# Mutating a nanobody against SdhE

The target is the FAD assembly factor SdhE from Hyphomicrobiales.

Target sequence: MPESILSASSLDTRRRRIAYRAWHRGIREMDLILGQYVDTHIISLGDGELDALEYIMSFEDRDLLTWFTGEVKTPDDVDTPIFKAILKHRETMDFV

Starting nanobody, numbered sequentially along the chain: QWQLVESGGGLVQAGGSLRLSCTASGFTDKIWLMGWYRQTAGNEREWVAFILLGGGTNYADSVKGRFTISRDNAKNTVYLQMNSLKPEDTAVYYCATATVRNIFEASWGQGTPVTVSS

Predicted structure:
Amino acid sequence: MPESILSASSLDTRRRRIAYRAWHRGIREMDLILGQYVDTHIISLGDGELDALEYIMSFEDRDLLTWFTGEVKTPDDVDTPIFKAILKHRETMDFV
Amino acid sequence: QWQLVESGGGLVQAGGSLRLSCTASGFTDKIWLMGWYRQTAGNEREWVAFILLGGGTNYADSVKGRFTISRDNAKNTVYLQMNSLKPEDTAVYYCATATVRNIFEASWGQGTPVTVSS
Repeated sequence: MPESILSASSLDTRRRRIAYRAWHRGIREMDLILGQYVDTHIISLGDGELDALEYIMSFEDRDLLTWFTGEVKTPDDVDTPIFKAILKHRETMDFV
Repeated sequence: QWQLVESGGGLVQAGGSLRLSCTASGFTDKIWLMGWYRQTAGNEREWVAFILLGGGTNYADSVKGRFTISRDNAKNTVYLQMNSLKPEDTAVYYCATATVRNIFEASWGQGTPVTVSS
């Protein structure tokens, strides 16, 4: 009943690991940004989009936050469609 | 320690509606996934719908357009609004949850029976 039933819900192990990593950052704002984005979109992302998401999530929270706020210019290899989508999602978020 | 309390099941005529509720208490972490599964006699538990902490939802093909899942995070309560019910929706409906610290294991309710008569 455990893993096979959850997998049948279209939340395979890879997507669940991404959700875990998104909610277990080192900075509370990064938990909220990545966790809420992932929870909203993870079901609809294809393999290539998951690759790009995992790449972005590999960066340190301090770097990610400075890019999302515009304090530092986002590197070209990070400034992908997925990064832009996360940034747009952040603009709608309530940080309570 | 933790508790899942389901309600809202019962007998309804085909074409009718029911609203299931499940309230979670005693969990030490935020509940990431809240969902509904159903089971008929002699069959495996079938996934129906889930809603994630961030609001993402998904539905089994057999219920899309008829069922709506929602949650109230302040009350740790998930709802399943079931419209246009069919006899094949007859089952025991189970609430399931997974926390942010344990997203690989589900906690299950005891189930609430739903019977849809033709």

All structures and changes in binding described here are computed predictions, not measurements.

## 1. p.Trp32Tyr

Trp32, in the nanobody's CDR1, rests against target Leu11 and Ala19 and hydrogen-bonds to target Asp39. With tyrosine in its place, the mutant ranks worse, and the starting design remains the running best. No reliable binding pose emerges. The smaller ring probably cannot cover the nonpolar patch while also presenting a donor to the aspartate.

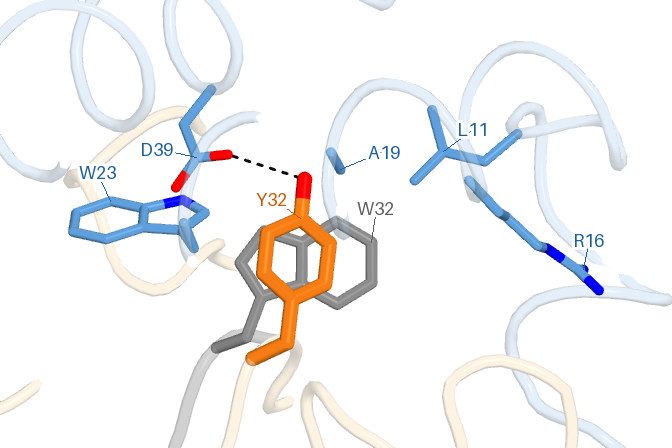
The p.Trp32Tyr site, with the old side chain in gray, the new one in orange, and target Leu11, Ala19 and Asp39 in blue. Each close-up shows one of several predicted models, with close polar atoms joined by dashes; some don't hold up in repeat predictions, and the text doesn't count them.

## 2. p.Leu33Glu

Leu33 of CDR1 only grazes target Leu11. Glutamate here is predicted to stabilize the complex, and the mutant becomes the running best.

Glu33 forms a salt bridge with target Arg16, against which binder Trp32 now also packs, while framework Tyr37 loses its contact with target Ile5. The likely gain comes from exchanging an underused hydrophobic side chain for a charge that complements the target.

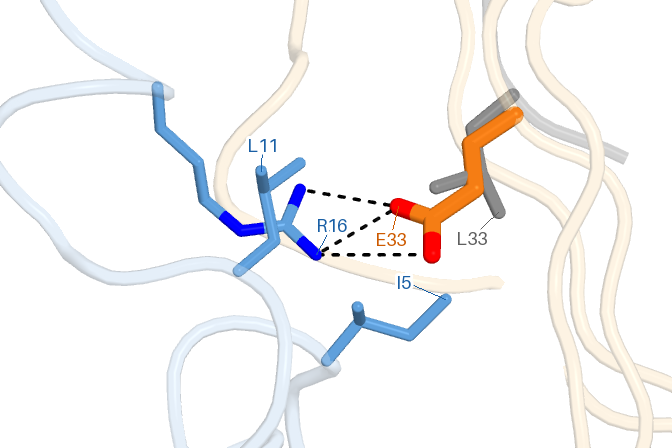
The p.Leu33Glu site with target Ile5, Leu11 and Arg16.

## 3. p.Trp32Pro/p.Glu33Phe/p.Ala96Met

Binder Trp32 now touches target Leu11, Arg16, Ala19 and Asp39, and Glu33 supplies the salt bridge. Ala96 of CDR3 has no lasting contact. The combination ranks far worse and is discarded. Its pose is uncertain, plausibly because CDR1 loses both its large ring and its pairing charge.

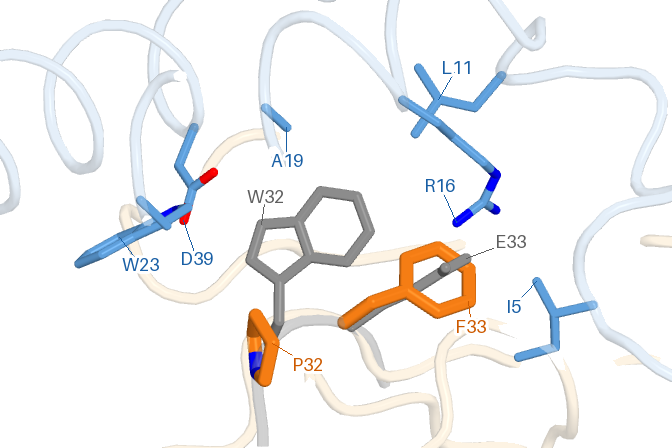
Mutations p.Trp32Pro/p.Glu33Phe, overlaid on the earlier pose, with target Leu11, Arg16 and Asp39.

## 4. p.Thr57Ala/p.Asn58Asp

In CDR2, Thr57 brushes target Ile43 and Asn58 packs against it. Changing both is predicted to impair binding, so the running best stands.

Asp58 gains a hydrogen bond to target Ser10, and binder Glu33 and Tyr37 pick up target Leu6 and Ile5, respectively. However, the backbone of binder Gly54 loses its hydrogen bond to target Asp39. A less well seated CDR2 may outweigh the added contacts.

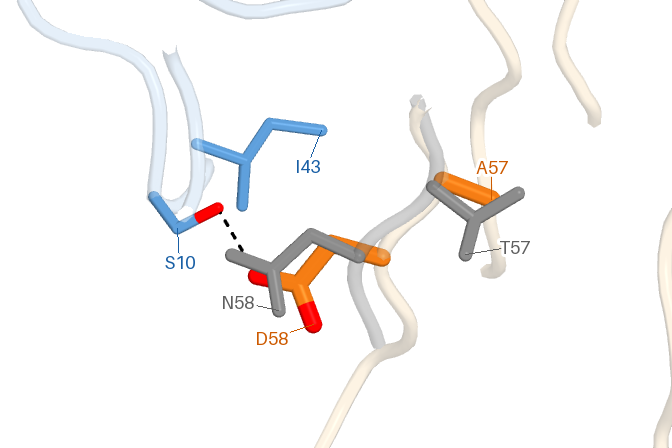
The p.Thr57Ala/p.Asn58Asp sites with target Ser10 and Ile43.

## 5. p.Thr57Ala

Binder Thr57, with its marginal contact to target Ile43, now changes alone. The mutant ranks far worse and is dropped. It has no dependable pose, which so slight a contact does not explain; threonine may instead support the shape of CDR2. The milder loss in mutant 4 suggests that Asp58 partly compensates there.

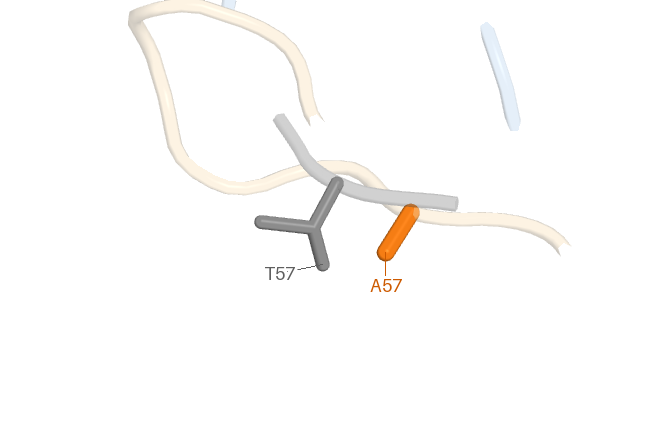
The p.Thr57Ala site, with no target residue near enough to draw.

## 6. p.Leu53Val/p.Gly56Arg

Leu53 of CDR2 lies against target Trp23, while Gly56 shares a backbone-to-backbone hydrogen bond with target Asp39. The pair of mutations is predicted to be highly damaging and is not kept. The binding geometry is unresolved. Valine may fall short of the tryptophan, and arginine may crowd a close approach between backbones.

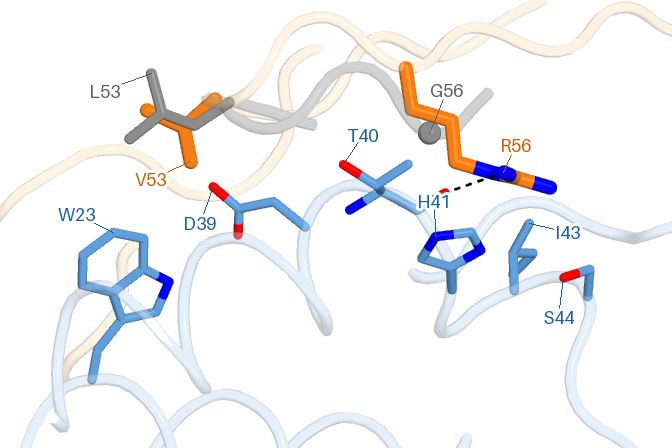
The p.Leu53Val/p.Gly56Arg sites with target Trp23, Asp39 and Thr40.

## 7. p.Asn58Ser

Serine replaces binder Asn58, which leans on target Ile43. This mutant ranks worse, leaving the running best unchanged. It cannot be placed confidently on the target, perhaps because serine stays polar but is too short to preserve the packing.

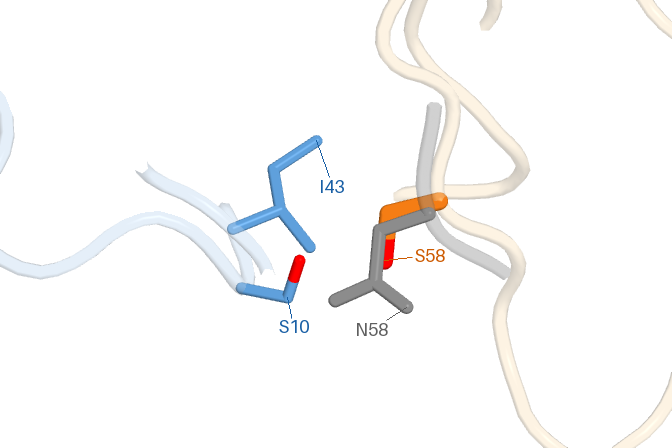
The p.Asn58Ser site with target Ser10 and Ile43.

## 8. p.Leu52Phe/p.Thr97Ser/p.Glu105Ile

Leu52 of CDR2 contacts target Asp39. In CDR3, Thr97 has no stable partner and Glu105 skims target Ser4. Together the mutations are predicted to destabilize the complex greatly, and none is retained. No clear pose results. Phenylalanine may be too bulky at position 52, although the CDR3 changes could also disturb their own loop.

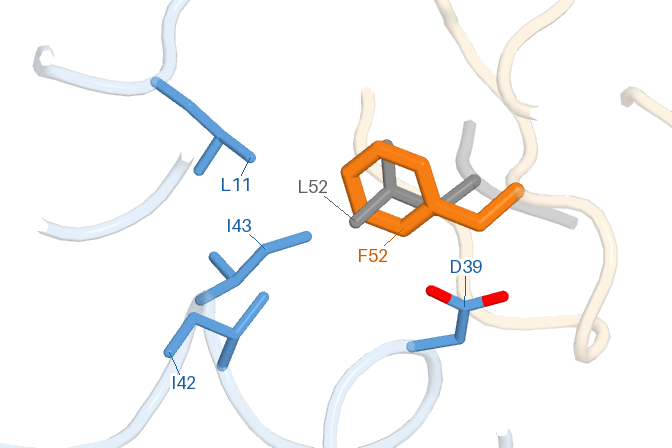
The p.Leu52Phe site with target Leu11, Asp39 and Ile43.

## 9. p.Leu52His/p.Arg101His/p.Ile103Trp

Binder Leu52 meets target Asp39, and Arg101 of CDR3 scarcely reaches target His24. Nearby Ile103 nestles against target Arg16, Ala19 and Tyr20, its backbone hydrogen-bonded to that arginine. The mutant ranks far worse and is set aside. Without a trustworthy pose the cause is unclear, but tryptophan could overfill the space that isoleucine occupies.

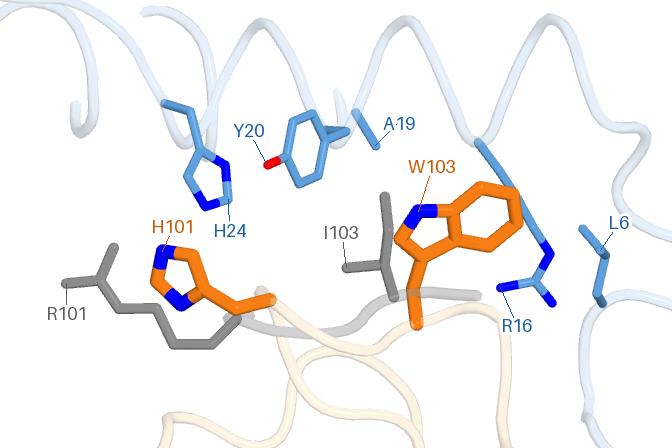
Mutations p.Arg101His/p.Ile103Trp, overlaid on the earlier pose, with target Arg16, Tyr20 and His24.

## 10. p.Phe50Leu/p.Leu52Tyr

Phe50 of CDR2 covers target Ser10, Leu11 and Ile43, next to the contact between binder Leu52 and target Asp39. These mutations are predicted to impair binding severely and are rejected. The pose becomes uncertain. Shrinking one side chain while enlarging the other may leave a gap beside a clash.

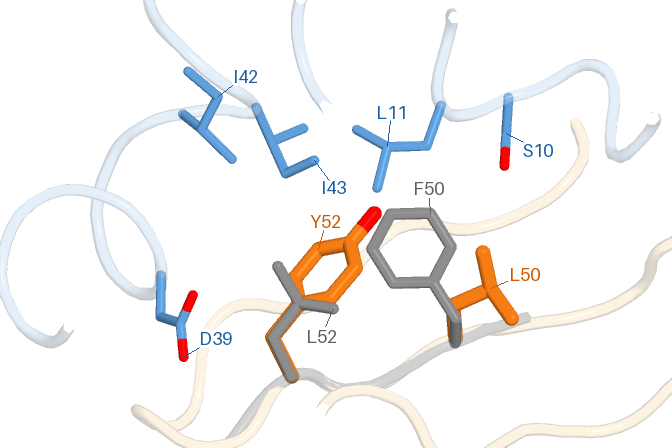
Mutations p.Phe50Leu/p.Leu52Tyr, overlaid on the earlier pose, with target Leu11, Asp39 and Ile43.

## 11. p.Ile103Leu

Binder Ile103, seated against target Arg16, Ala19 and Tyr20, is exchanged for its isomer. The result ranks far worse, and isoleucine stays. No convincing pose is found. Since size and hydrophobicity hardly change, shape is the likely cause: isoleucine branches at the beta carbon, next to the backbone, whereas leucine branches one carbon farther out.

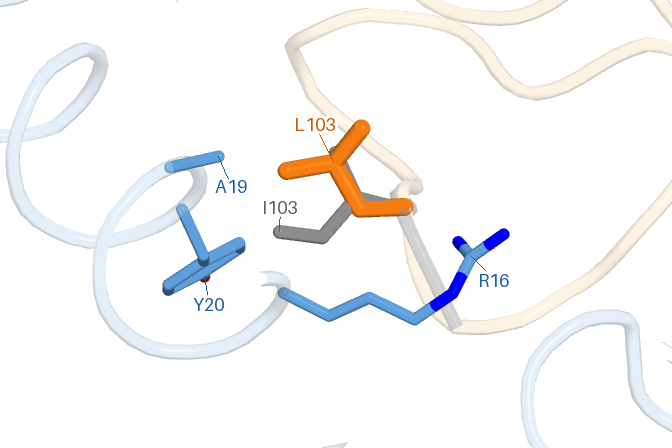
The p.Ile103Leu site with target Arg16, Ala19 and Tyr20.

## 12. p.Gly56Lys/p.Ile103Ser

Binder Gly56 bonds to the backbone of target Asp39, and binder Ile103 touches target Arg16, Ala19 and Tyr20. Replacing both is predicted to be very damaging, so neither mutation carries forward. The mutant lacks a settled pose. Serine presumably gives up nonpolar packing, while lysine may hinder the backbone contact.

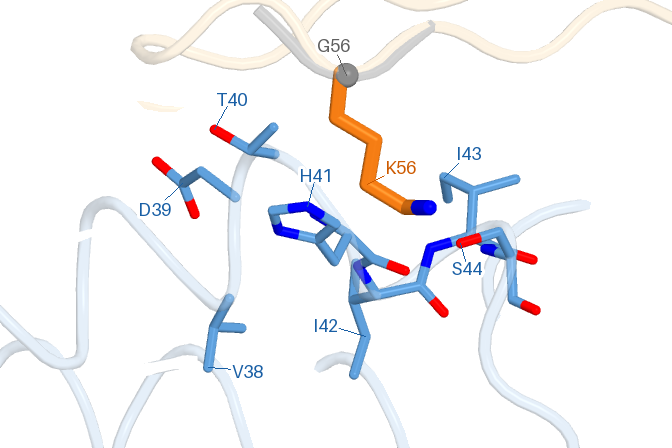
Mutation p.Gly56Lys, overlaid on the earlier pose, with target Asp39, Thr40 and Ile43.

## 13. p.Leu53Lys/p.Gly54Asn/p.Gly56His

All three positions lie in CDR2. Leu53 touches target Trp23, both glycines hydrogen-bond through their backbones to target Asp39, and Gly54 also bonds to target Thr40. The mutant ranks far worse and is abandoned. Its placement is unreliable, possibly because side chains at the glycine positions push the loop off the target helix, or because lysine suits the tryptophan contact poorly.

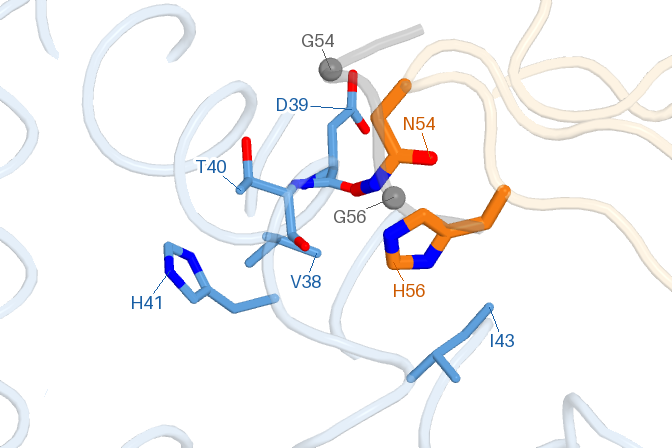
The p.Gly54Asn/p.Gly56His sites with target Asp39, Thr40 and His41.

## 14. p.Trp32Met/p.Leu53Phe/p.Asn58Thr

Binder Trp32 spans target Leu11, Arg16, Ala19 and Asp39, while binder Leu53 and Asn58 meet target Trp23 and Ile43, respectively. This set is predicted to destabilize the complex strongly, and the running best holds. No pose is well supported. Methionine cannot donate the hydrogen bond that tryptophan does, one plausible cause among three simultaneous changes.

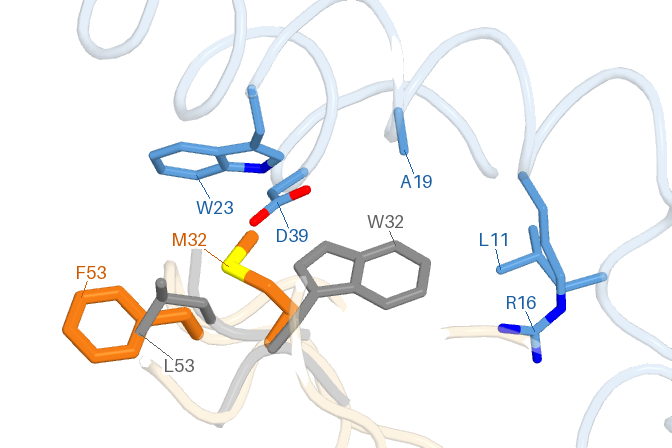
Mutations p.Trp32Met/p.Leu53Phe, overlaid on the earlier pose, with target Ala19, Trp23 and Asp39.

## 15. p.Trp32Lys/p.Leu53Asn/p.Thr97Tyr

Binder Trp32 and Leu53 together cover a surface that includes target Leu11, Ala19 and Trp23; binder Thr97 makes no persistent contact. Ranking far worse, the mutant is discarded. Its binding mode is undefined. Although lysine could in principle pair with target Asp39, two polar replacements probably match this largely nonpolar surface poorly.

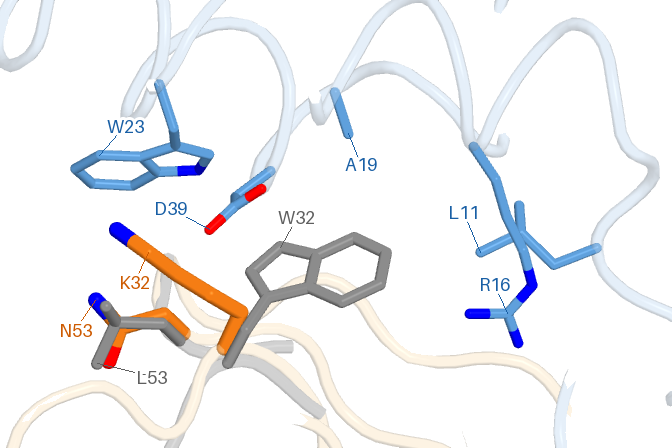
Mutations p.Trp32Lys/p.Leu53Asn, overlaid on the earlier pose, with target Leu11, Trp23 and Asp39.

## 16. p.Val100Ile/p.Ile103Val

In CDR3, Val100 only just reaches target His24, while Ile103 packs against target Arg16, Ala19 and Tyr20. The swap is predicted to improve binding, and both mutations join Glu33 in the running best.

The longer Ile100 packs against target Trp23 and His24. Val103 gives up target Ala19 but keeps the other packing and the backbone hydrogen bond. Elsewhere, binder Tyr37 regains target Ile5 and binder Phe50 loses target Ser10. Extra reach at position 100 probably helps, and valine preserves the beta branch that leucine lacks at 103, but neither mutation is tested alone.

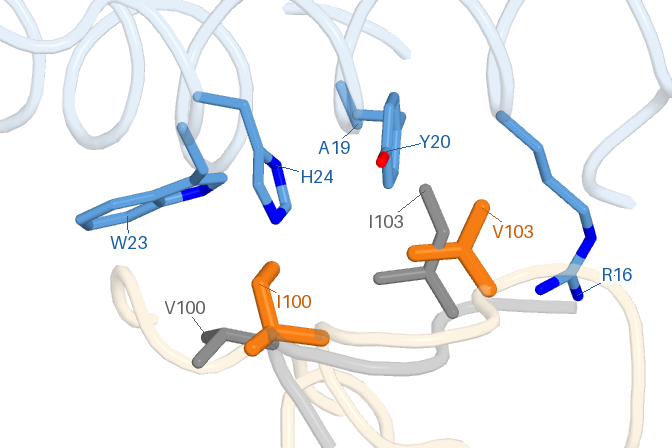
The p.Val100Ile/p.Ile103Val sites with target Arg16, Tyr20, Trp23 and His24.

## 17. p.Glu33Tyr/p.Gly56Asn/p.Arg101Tyr

Binder Glu33 pairs with target Arg16. Binder Gly56 now only brushes target Asp39 and Thr40, and binder Arg101 grazes target Tyr20. The mutant ranks far worse than the new running best and is dropped. It gives no reliable pose. Loss of the salt bridge is a likely contributor, and the CDR2 turn may still need glycine.

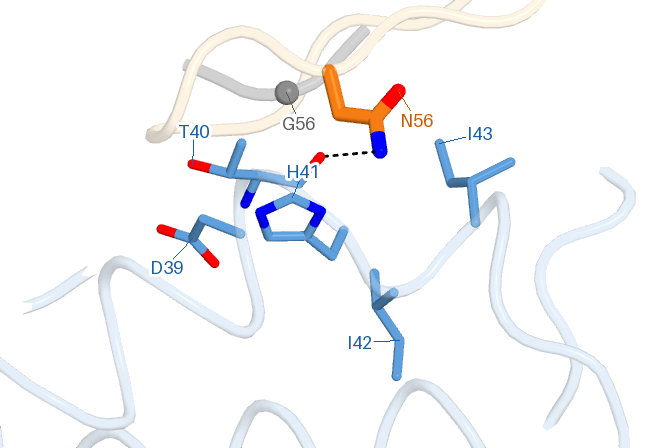
The p.Gly56Asn site with target Asp39, Thr40 and Ile43.

## 18. p.Lys30Pro/p.Asn58Asp/p.Ala106Lys

Lys30 of CDR1 has no regular target contact, and Asn58 of CDR2 rests on target Ile43. Ala106 of CDR3 touches target Ile5 and shares a backbone hydrogen bond with target Glu3. The combination is predicted to be advantageous and becomes the running best.

Asp58 keeps the packing and adds a hydrogen bond to target Ser10, a bond also seen in mutant 4. Pro30 makes no steady contact, though it may stiffen CDR1. Lys106 loses alanine's contacts and sits near target Arg16, a potentially repulsive pairing.

Contacts also shift along the target's N-terminal loop. Binder Glu33 gains target Leu11, framework Glu44 gains target Leu6, and framework Trp47 bonds backbone to backbone with target Ser7. Trp47 releases target Ser10, and binder Phe104 releases target Leu6. A better fit to this loop may explain the result, but no single mutation can take the credit.

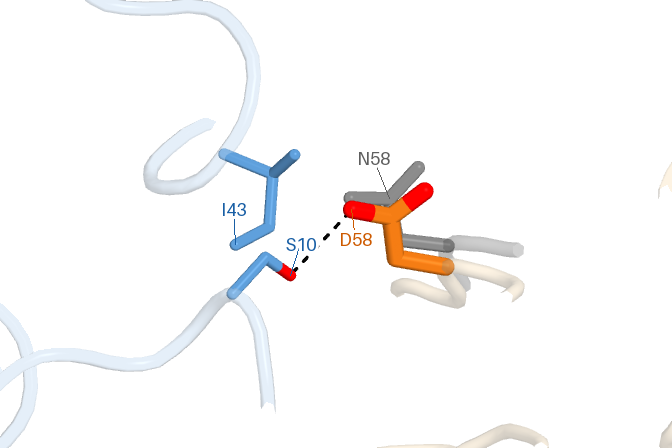
The p.Asn58Asp site with target Ser10 and Ile43.

## 19. p.Glu33Leu/p.Leu52Asn/p.Ile100Val

Binder Glu33 and Leu52 both touch target Leu11, and they engage target Arg16 and Asp39, respectively. Binder Ile100 lies against target Trp23 and His24. The mutations are predicted to impair binding greatly, and the running best is unchanged. No secure pose remains. Two of the changes restore starting residues, probably sacrificing the salt bridge and the added CDR3 reach, while asparagine removes nonpolar surface from CDR2.

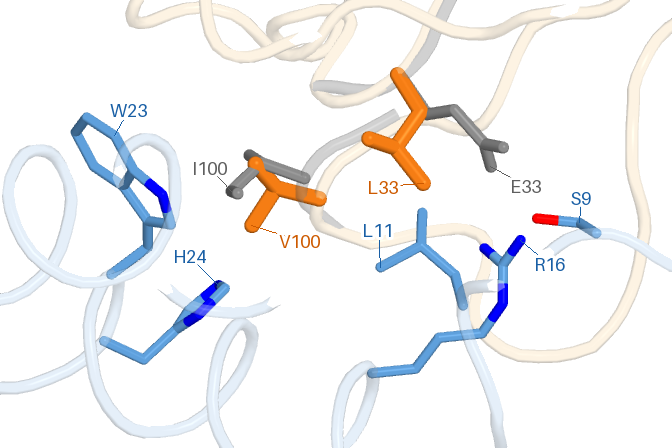
Mutations p.Glu33Leu/p.Ile100Val, overlaid on the earlier pose, with target Leu11, Arg16, Trp23 and His24.

## The resulting design

Mutant 18 is the overall best. It carries p.Lys30Pro/p.Leu33Glu/p.Asn58Asp/p.Val100Ile/p.Ile103Val/p.Ala106Lys, ranks far better than the starting nanobody, and has a confidently predicted interface.

Final sequence: QWQLVESGGGLVQAGGSLRLSCTASGFTDPIWEMGWYRQTAGNEREWVAFILLGGGTDYADSVKGRFTISRDNAKNTVYLQMNSLKPEDTAVYYCATATIRNVFEKSWGQGTPVTVSS

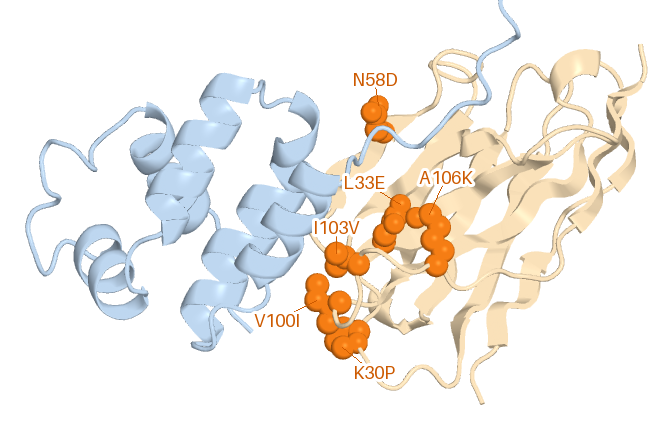
The whole final complex, with the target in pale blue, the binder in pale orange and the mutated side chains as orange spheres.

## What SdhE wants from a binder

In CDR1, the predictions favor tryptophan at position 32, covering target Leu11, Arg16 and Ala19 while bonding to target Asp39, and glutamate at 33 to pair with target Arg16.

In CDR2, they favor hydrophobic Phe50, Leu52 and Leu53 over target Leu11, Ile43 and Trp23, glycines at 54 and 56 beside the target helix, and threonine at 57. Aspartate at 58 appears suited to target Ser10, although it is only tested in combination.

In CDR3, they favor beta-branched hydrophobic residues: isoleucine at 100 against target Trp23 and His24, and valine or isoleucine at 103 against target Arg16 and Tyr20. Binder Phe104, on target Thr13, Arg16 and Arg17, and framework Glu44 and Trp47, on the N-terminal loop, add contacts but are never varied.

The predictions argue directly against tyrosine at binder position 32, alanine at 57, serine at 58 and leucine at 103, conservative as these seem. Evidence from combined mutations also discourages replacing the two CDR2 glycines, removing the charge at 33, or placing aromatic or polar residues at 52 and 53.